Side-chain replacements in a nanobody against the acid stress chaperone HdeA

Target, HdeA from Gammaproteobacteria: MKKLTLALFISGFALSAQASEYPAKCKELIDLTFEAAELQPEIKAQLGMTKEEMLKVSEDAWKTMSDADKQSALAGCKAAAEQQKQVVEALKAQKK

Starting nanobody (numbered sequentially along the chain): QVQLVESGGGLVQAGGSLRLSCAASGYTSRIALRGWFRQAPGKEREGVAAMTSGSGRTLYADSVKGRFTISRDKGKNTVYLQMDSLKPEDTATYYCAAYSFGPSGLLELHWGQGTQVTVSS

Backbone model:
Amino acid sequence: MKKLTLALFISGFALSAQASEYPAKCKELIDLTFEAAELQPEIKAQLGMTKEEMLKVSEDAWKTMSDADKQSALAGCKAAAEQQKQVVEALKAQKK
Amino acid sequence: QVQLVESGGGLVQAGGSLRLSCAASGYTSRIALRGWFRQAPGKEREGVAAMTSGSGRTLYADSVKGRFTISRDKGKNTVYLQMDSLKPEDTATYYCAAYSFGPSGLLELHWGQGTQVTVSS
């Protein structure tokens, strides 16, 4: 039995499956954006769809996006998620 | 930066048909969803039909199912709304709308200018 071959197969398969998924940072951004929208009606009105709809539409588009567009969107998600965390925390502080 | 231009509106008798077109330009590679909304005088803007860019899955308002069909061309730069069996209550301004990924990585909503559809009895 080839231990090395089995270990590489399992690791490669798991990494490949994760790499094909919509990025966790972009999912986090969506979650935070809708959390902020519950605290600010004007933000909610601008979104125009539910969180579940936005996630499904984003996941669908991701499957067929170019590598360049994926990299650009991921970079945006990383930066915006960081900013959105602070927005949510500030809004929660105002509501107390 | 996505720009949407509608065409194909007009006056038609009840029971007739119209085909609306929506041409997209600018950063169209990031469009995730395109669709049609309508607004009659004194009423709120309502969703009519939409199509996802990836899988091409379609969504319809209950009031138009079986009568309206959303489709797209081979190049995917234009979506169409075929409107059959038109009724006076379909009279409205019809807007093309698109959700595209913005700089933040979130979907952002863009509107066309609208095209008038008037259905007479």

All structures and binding effects here were computed rather than measured, so they could be mistaken.

1. The first candidate, Tyr99Arg in CDR3, was predicted to bind better than the starting nanobody. The tyrosine had rested against target Met49 and hydrogen-bonded to the backbone of target Leu47 and Gly48. Arginine kept all but the Gly48 bond, while binder Arg30 lost its salt bridge to target Asp69 and its hydrogen bond to target Ser72. These contacts did not explain the gain, but the candidate became the running best.

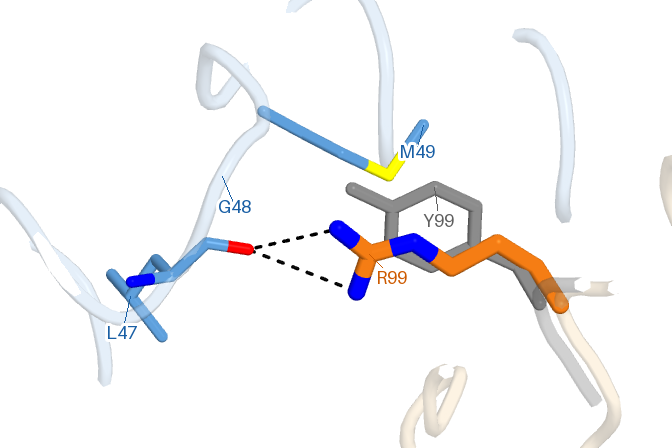
Tyr99Arg, with the old side chain in gray, the new one in orange, and target Leu47, Gly48 and Met49 in blue. Throughout, dashed lines are the polar contacts of just the one model drawn; the discussion ignores those that don't recur across predictions.

2. The model suggested that Leu107Pro in CDR3 left affinity far lower than before. Leucine had made a hydrophobic contact with target Val57, and with proline the nanobody could not be placed reliably. Proline has less reach and restricts the backbone, either of which could have hurt.

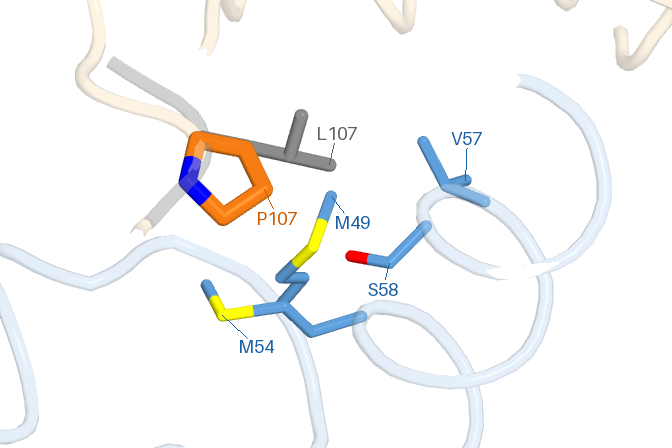
Leu107Pro beside target Met49, Met54, Val57 and Ser58.

3. I'd call Leu107Ser a heavy loser for predicted binding. Leucine's contact with target Val57 again gave way to an uncertain binding mode. Serine lacks proline's backbone constraint, so the likelier common cause was the removal of a sizeable nonpolar side chain.

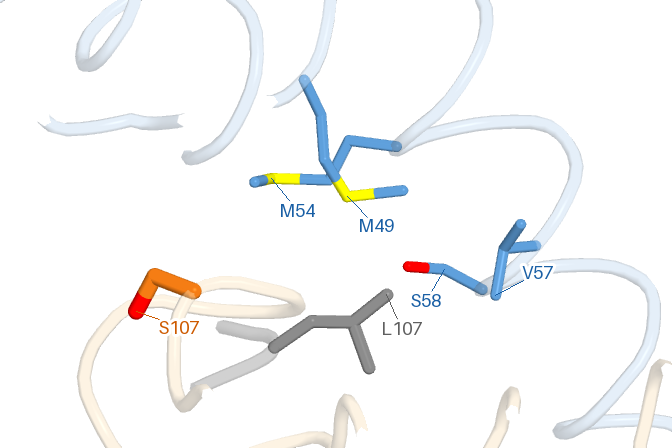
Leu107Ser laid onto the earlier design's pose, with target Met49, Met54, Val57 and Ser58.

4. Next came Phe101Trp in CDR3, and the predicted call was sharply reduced binding. Phenylalanine had nestled against target Ser58, Ala61 and Met65. Tryptophan gave up Ala61 for target Tyr22 and the nanobody shifted, with binder Arg30 going from simply touching target Asp69 to forming a salt bridge with it. The larger ring probably could not fit without displacing the interface.

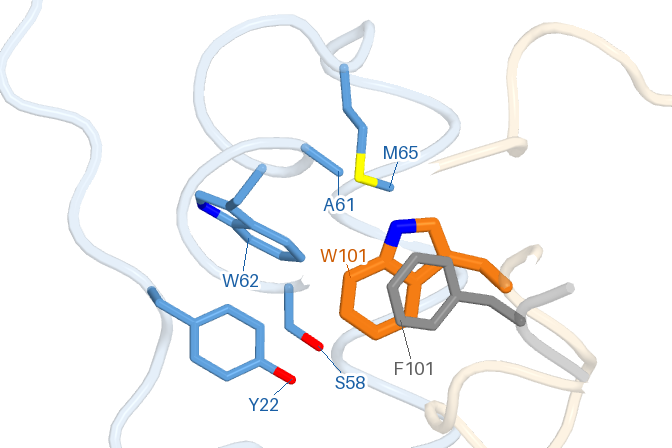
Phe101Trp among target Tyr22, Ser58, Ala61, Trp62 and Met65.

5. Thr52Asn in CDR2 was expected to strongly disfavor complex formation. Like threonine, asparagine hydrogen-bonded to target Asp60, and it also pressed against that residue. However, binder Gly54 and Ser55 lost all their hydrogen bonds to Asp60. The replacement seemed to preserve its own bond at the expense of the loop's hold on the aspartate.

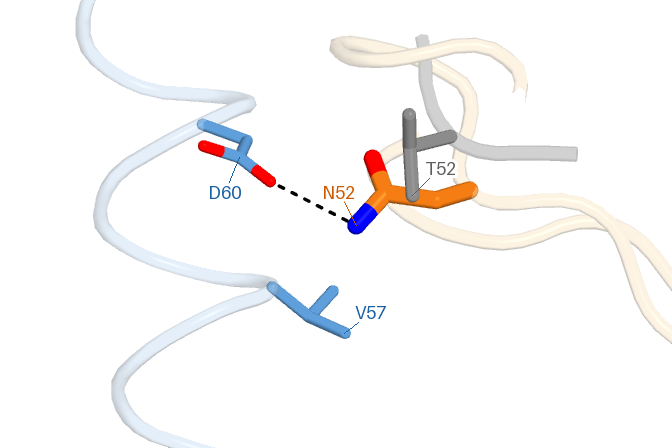
Thr52Asn next to target Val57 and Asp60.

6. All told, the candidate combining Leu33Trp in CDR1, Thr52Val in CDR2 and Pro103Glu in CDR3 was predicted to bind much more weakly. Beforehand, Leu33 had leaned on target Val57, Thr52 had hydrogen-bonded to target Asp60, and Pro103 had only grazed target Gly76. No dependable structure of the complex emerged. Crowding by tryptophan was one possibility, but the three effects could not be separated.

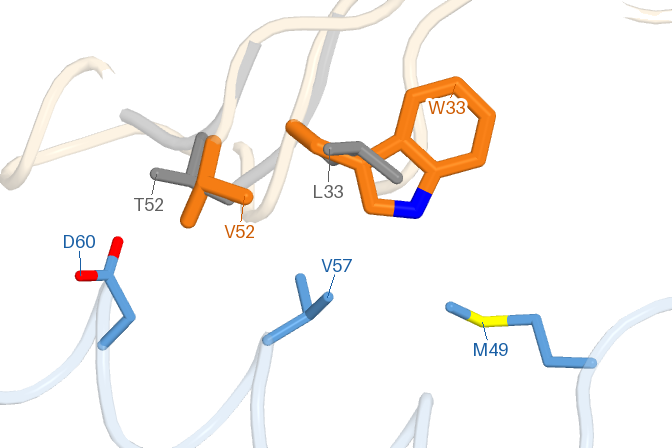
Leu33Trp and Thr52Val laid onto the earlier design's pose, with target Met49, Val57 and Asp60.

7. In terms of predicted binding, Leu106Val in CDR3 made the nanobody far inferior to the running best. Leucine had spanned Leu29, Ile30 and Thr33 on a target helix, whereas valine reached only Leu29. Valine is also hydrophobic but is a carbon shorter, which apparently left too much of this patch uncovered.

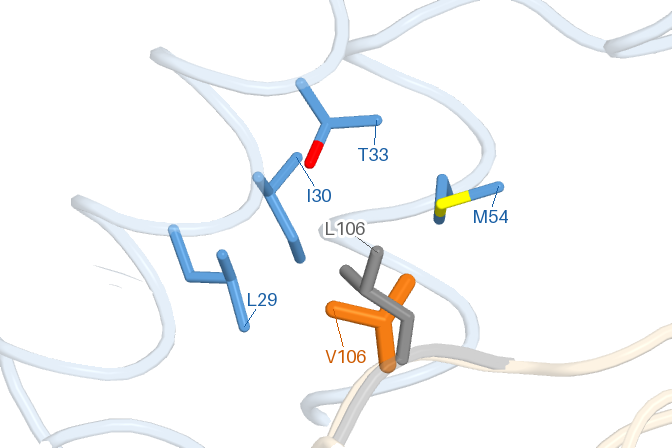
Leu106Val with target Leu29, Ile30, Thr33 and Met54.

8. The model suggested that Ser53Arg in CDR2 left affinity higher than before. Serine had scarcely reached target Asp60. Arginine lay against target Ala61 and Met65 and hydrogen-bonded to both the backbone and side chain of target Thr64, while binder Arg99 picked up a bond to the backbone of target Gly48. A long aliphatic stem with a polar tip plausibly suited this mixed surface. The replacement was carried forward.

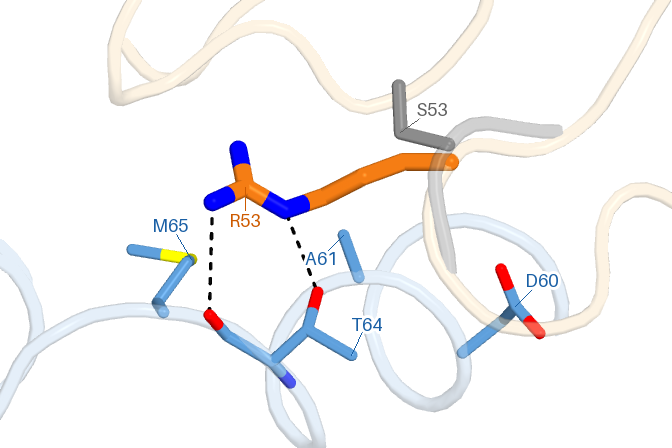
Ser53Arg alongside target Asp60, Ala61, Thr64 and Met65.

9. I'd call Ser29Arg in CDR1 a loser for modelled binding. Serine's hydrogen bond to target Asp69 became a salt bridge with added packing, and binder Tyr27 gained a hydrogen bond to the same aspartate. Against that, binder Arg53 lost touch with target Met65. The contacts did not clearly account for the decline, but they showed that a new charge pair was no guarantee of improvement.

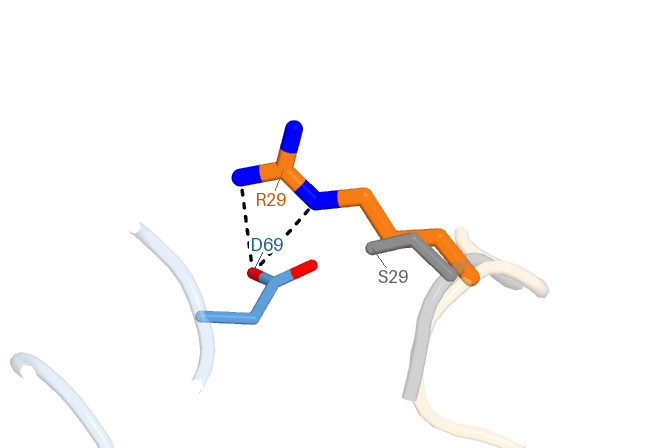
Ser29Arg and target Asp69.

10. For Gly54Ile in CDR2 together with Phe101Val and Ser104Ala in CDR3, the predicted call was greatly reduced binding. The Gly54 backbone had bonded to target Asp60, Phe101 had covered target Ser58, Ala61 and Met65, and Ser104 had only skimmed the target. The candidate had no trustworthy placement. Losing glycine's flexibility or the aromatic ring could have been responsible, but neither replacement was tried alone.

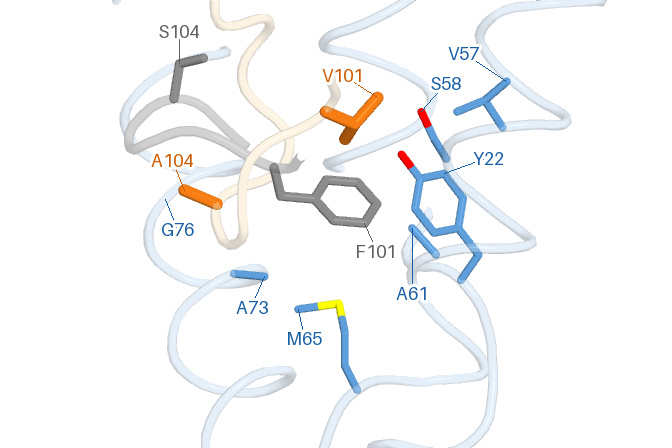
Phe101Val and Ser104Ala with target Tyr22, Val57, Ser58, Ala61, Met65, Ala73 and Gly76.

11. Pro103Lys in CDR3 was expected to leave complex formation essentially unaffected. Proline and lysine each just brushed target Gly76, so the position probably lay too near the edge for this change to matter. The running best kept its proline.

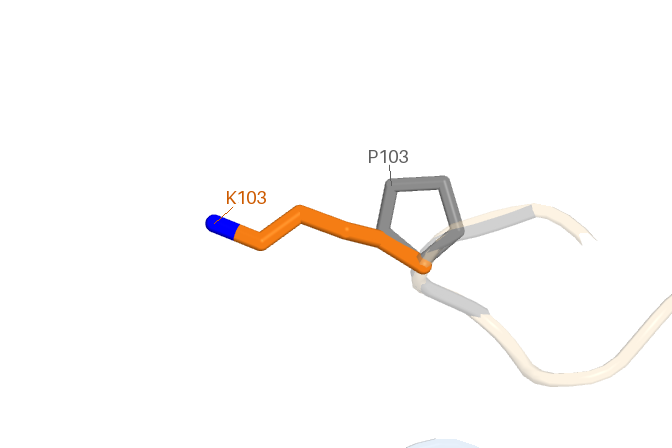
Pro103Lys, with no target residue close enough to be drawn.

12. All told, the Ser29Asp candidate was computed to bind more weakly. In place of serine's hydrogen bond, it put a negative charge next to target Asp69, inviting repulsion. Binder Arg30, Thr52 and Arg53 also lost contacts with target Asp69, Asp60 and Met65, respectively. Since both charges had now fared worse here, a small neutral hydrogen-bonding group looked the better match.

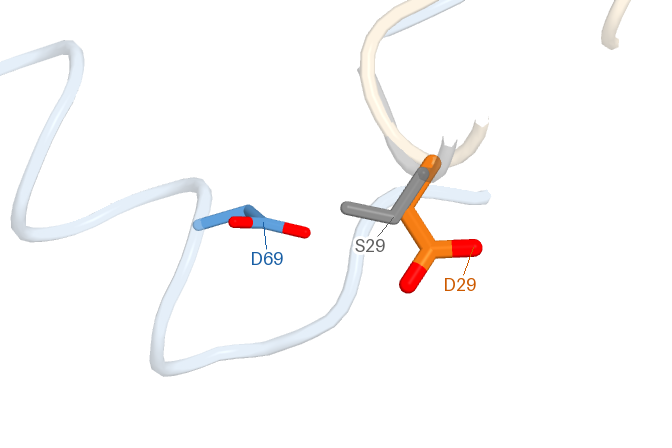
Ser29Asp and target Asp69.

13. In terms of predicted binding, Thr52Leu and Leu59Tyr in CDR2 plus Gly105Trp in CDR3 made the nanobody superior to the running best. Leu52 traded threonine's hydrogen bond for packing against target Val57 and Asp60 and, unlike asparagine, left the bonds from binder Gly54 and Ser55 intact. Tyr59 hydrogen-bonded to target Lys56, where leucine had made no lasting contact. Gly105 had hardly met the target, but tryptophan spread across target Met65, Asp69, Ser72, Ala73, Gly76 and Cys77, a face whose mostly small residues probably left room for a broad ring. Binder Arg30 stopped packing against target Asp69. All three replacements were carried forward, and none could be credited individually.

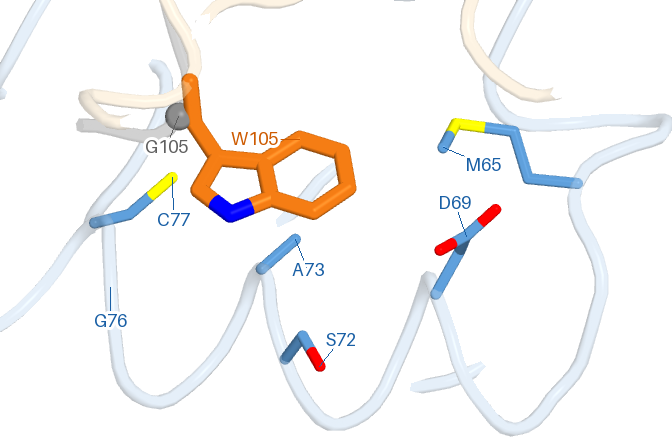
Gly105Trp with target Met65, Asp69, Ser72, Ala73, Gly76 and Cys77.

14. The model suggested that Leu107Ile left affinity far lower than before. In the running best, leucine contacted target Met54 and Val57. Isoleucine kept Val57 but exchanged Met54 for the polar target Ser58. As the two side chains are isomers, the position appeared to depend on where the chain branched as well as on hydrophobicity.

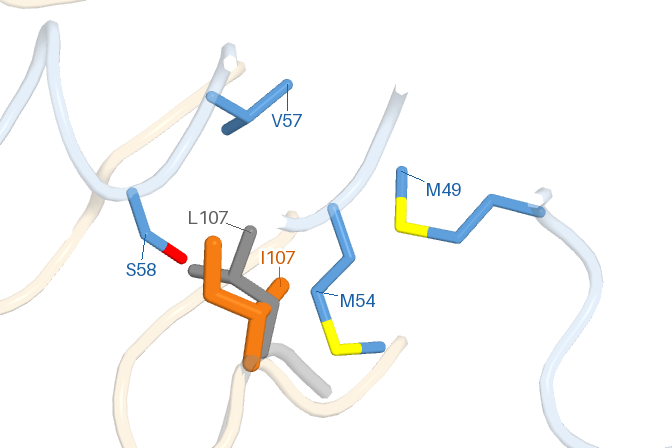
Leu107Ile beside target Met49, Met54, Val57 and Ser58.

15. I'd call Arg99Tyr, a return to the starting residue, about neutral for predicted binding. Both residues bonded to the backbone of target Leu47 and Gly48 and sat against target Met49, although with tyrosine binder Arg53 lost its contact with target Met65. Arginine's earlier advantage may therefore have depended on the surrounding design. Arg99 stayed.

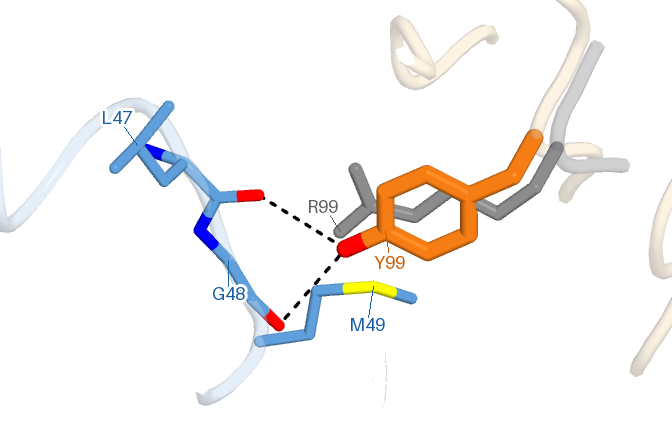
Arg99Tyr near target Leu47, Gly48 and Met49.

16. With Leu107Thr, the predicted call was a large drop in binding. Leucine had engaged target Met54 and Val57, whereas the threonine candidate settled into no convincing orientation. Threonine is short and polar like serine and beta-branched like isoleucine, so it presumably shared the drawbacks of both.

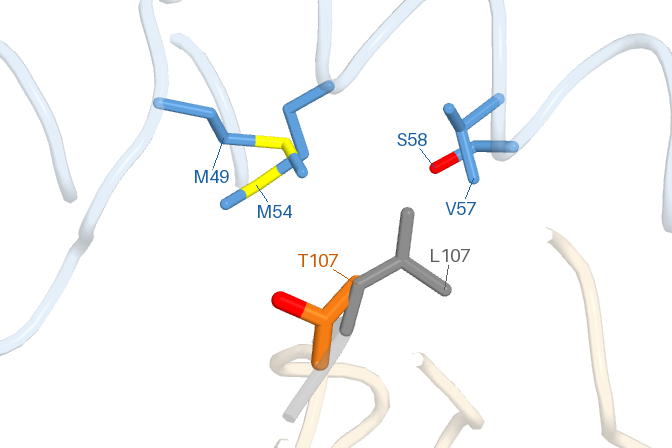
Leu107Thr beside target Met49, Met54, Val57 and Ser58.

17. Leu33Val was expected to leave complex formation roughly unchanged. Valine preserved leucine's contact with target Val57, suggesting that a smaller aliphatic group sufficed. Binder Tyr59 lost its hydrogen bond to target Lys56 at no evident cost, a hint that this bond contributed little. Leu33 was retained.

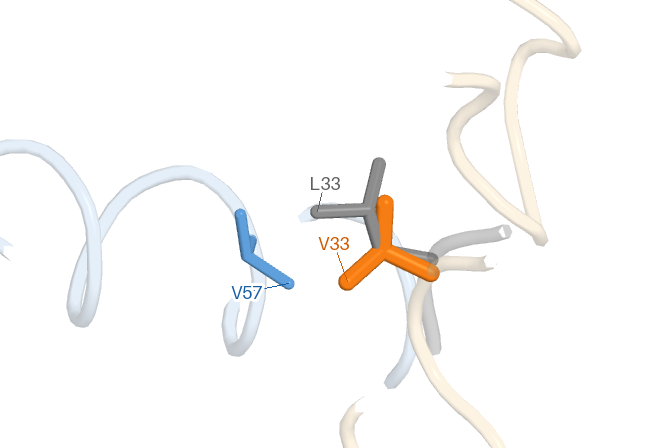
Leu33Val and target Val57.

The best design overall was candidate 13, which carried Thr52Leu, Ser53Arg, Leu59Tyr, Tyr99Arg and Gly105Trp. It was predicted to bind far better than the starting nanobody, and its interface was modelled with confidence.

Final nanobody: QVQLVESGGGLVQAGGSLRLSCAASGYTSRIALRGWFRQAPGKEREGVAAMLRGSGRTYYADSVKGRFTISRDKGKNTVYLQMDSLKPEDTATYYCAARSFGPSWLLELHWGQGTQVTVSS

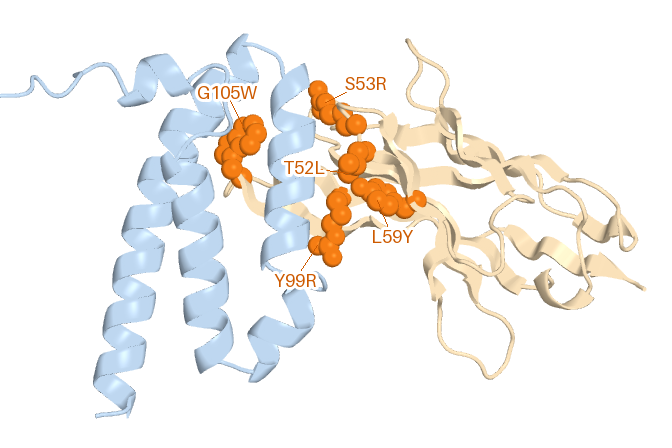
The whole final complex, with the target in pale blue, the binder in pale orange, and the side chains that differ from the start as orange spheres.

Against HdeA, the predictions favored a closely fitted hydrophobic CDR3: Phe101 against target Ser58, Ala61 and Met65, Leu106 across target Leu29, Ile30 and Thr33, and Leu107 on target Met54 and Val57. In CDR2 they favored keeping Gly54 and Ser55 hydrogen-bonded to target Asp60, with a long Arg53 reaching target Thr64. Binder Leu52, Tyr59 and Trp105 were favored as a set, with the tryptophan covering a helical face that glycine had left nearly bare. Binder position 99 accepted either arginine or tyrosine as a long hydrogen-bond donor to the target backbone, position 33 accepted leucine or valine, and position 103 tolerated lysine.

The predictions argued against enlarging the binder's ring at 101, shortening its side chain at 106, making 107 smaller, polar or beta-branched, or putting asparagine at 52. Near target Asp69, where binder Arg30 formed a salt bridge in the final design, they preferred a neutral serine at binder position 29 to either charge.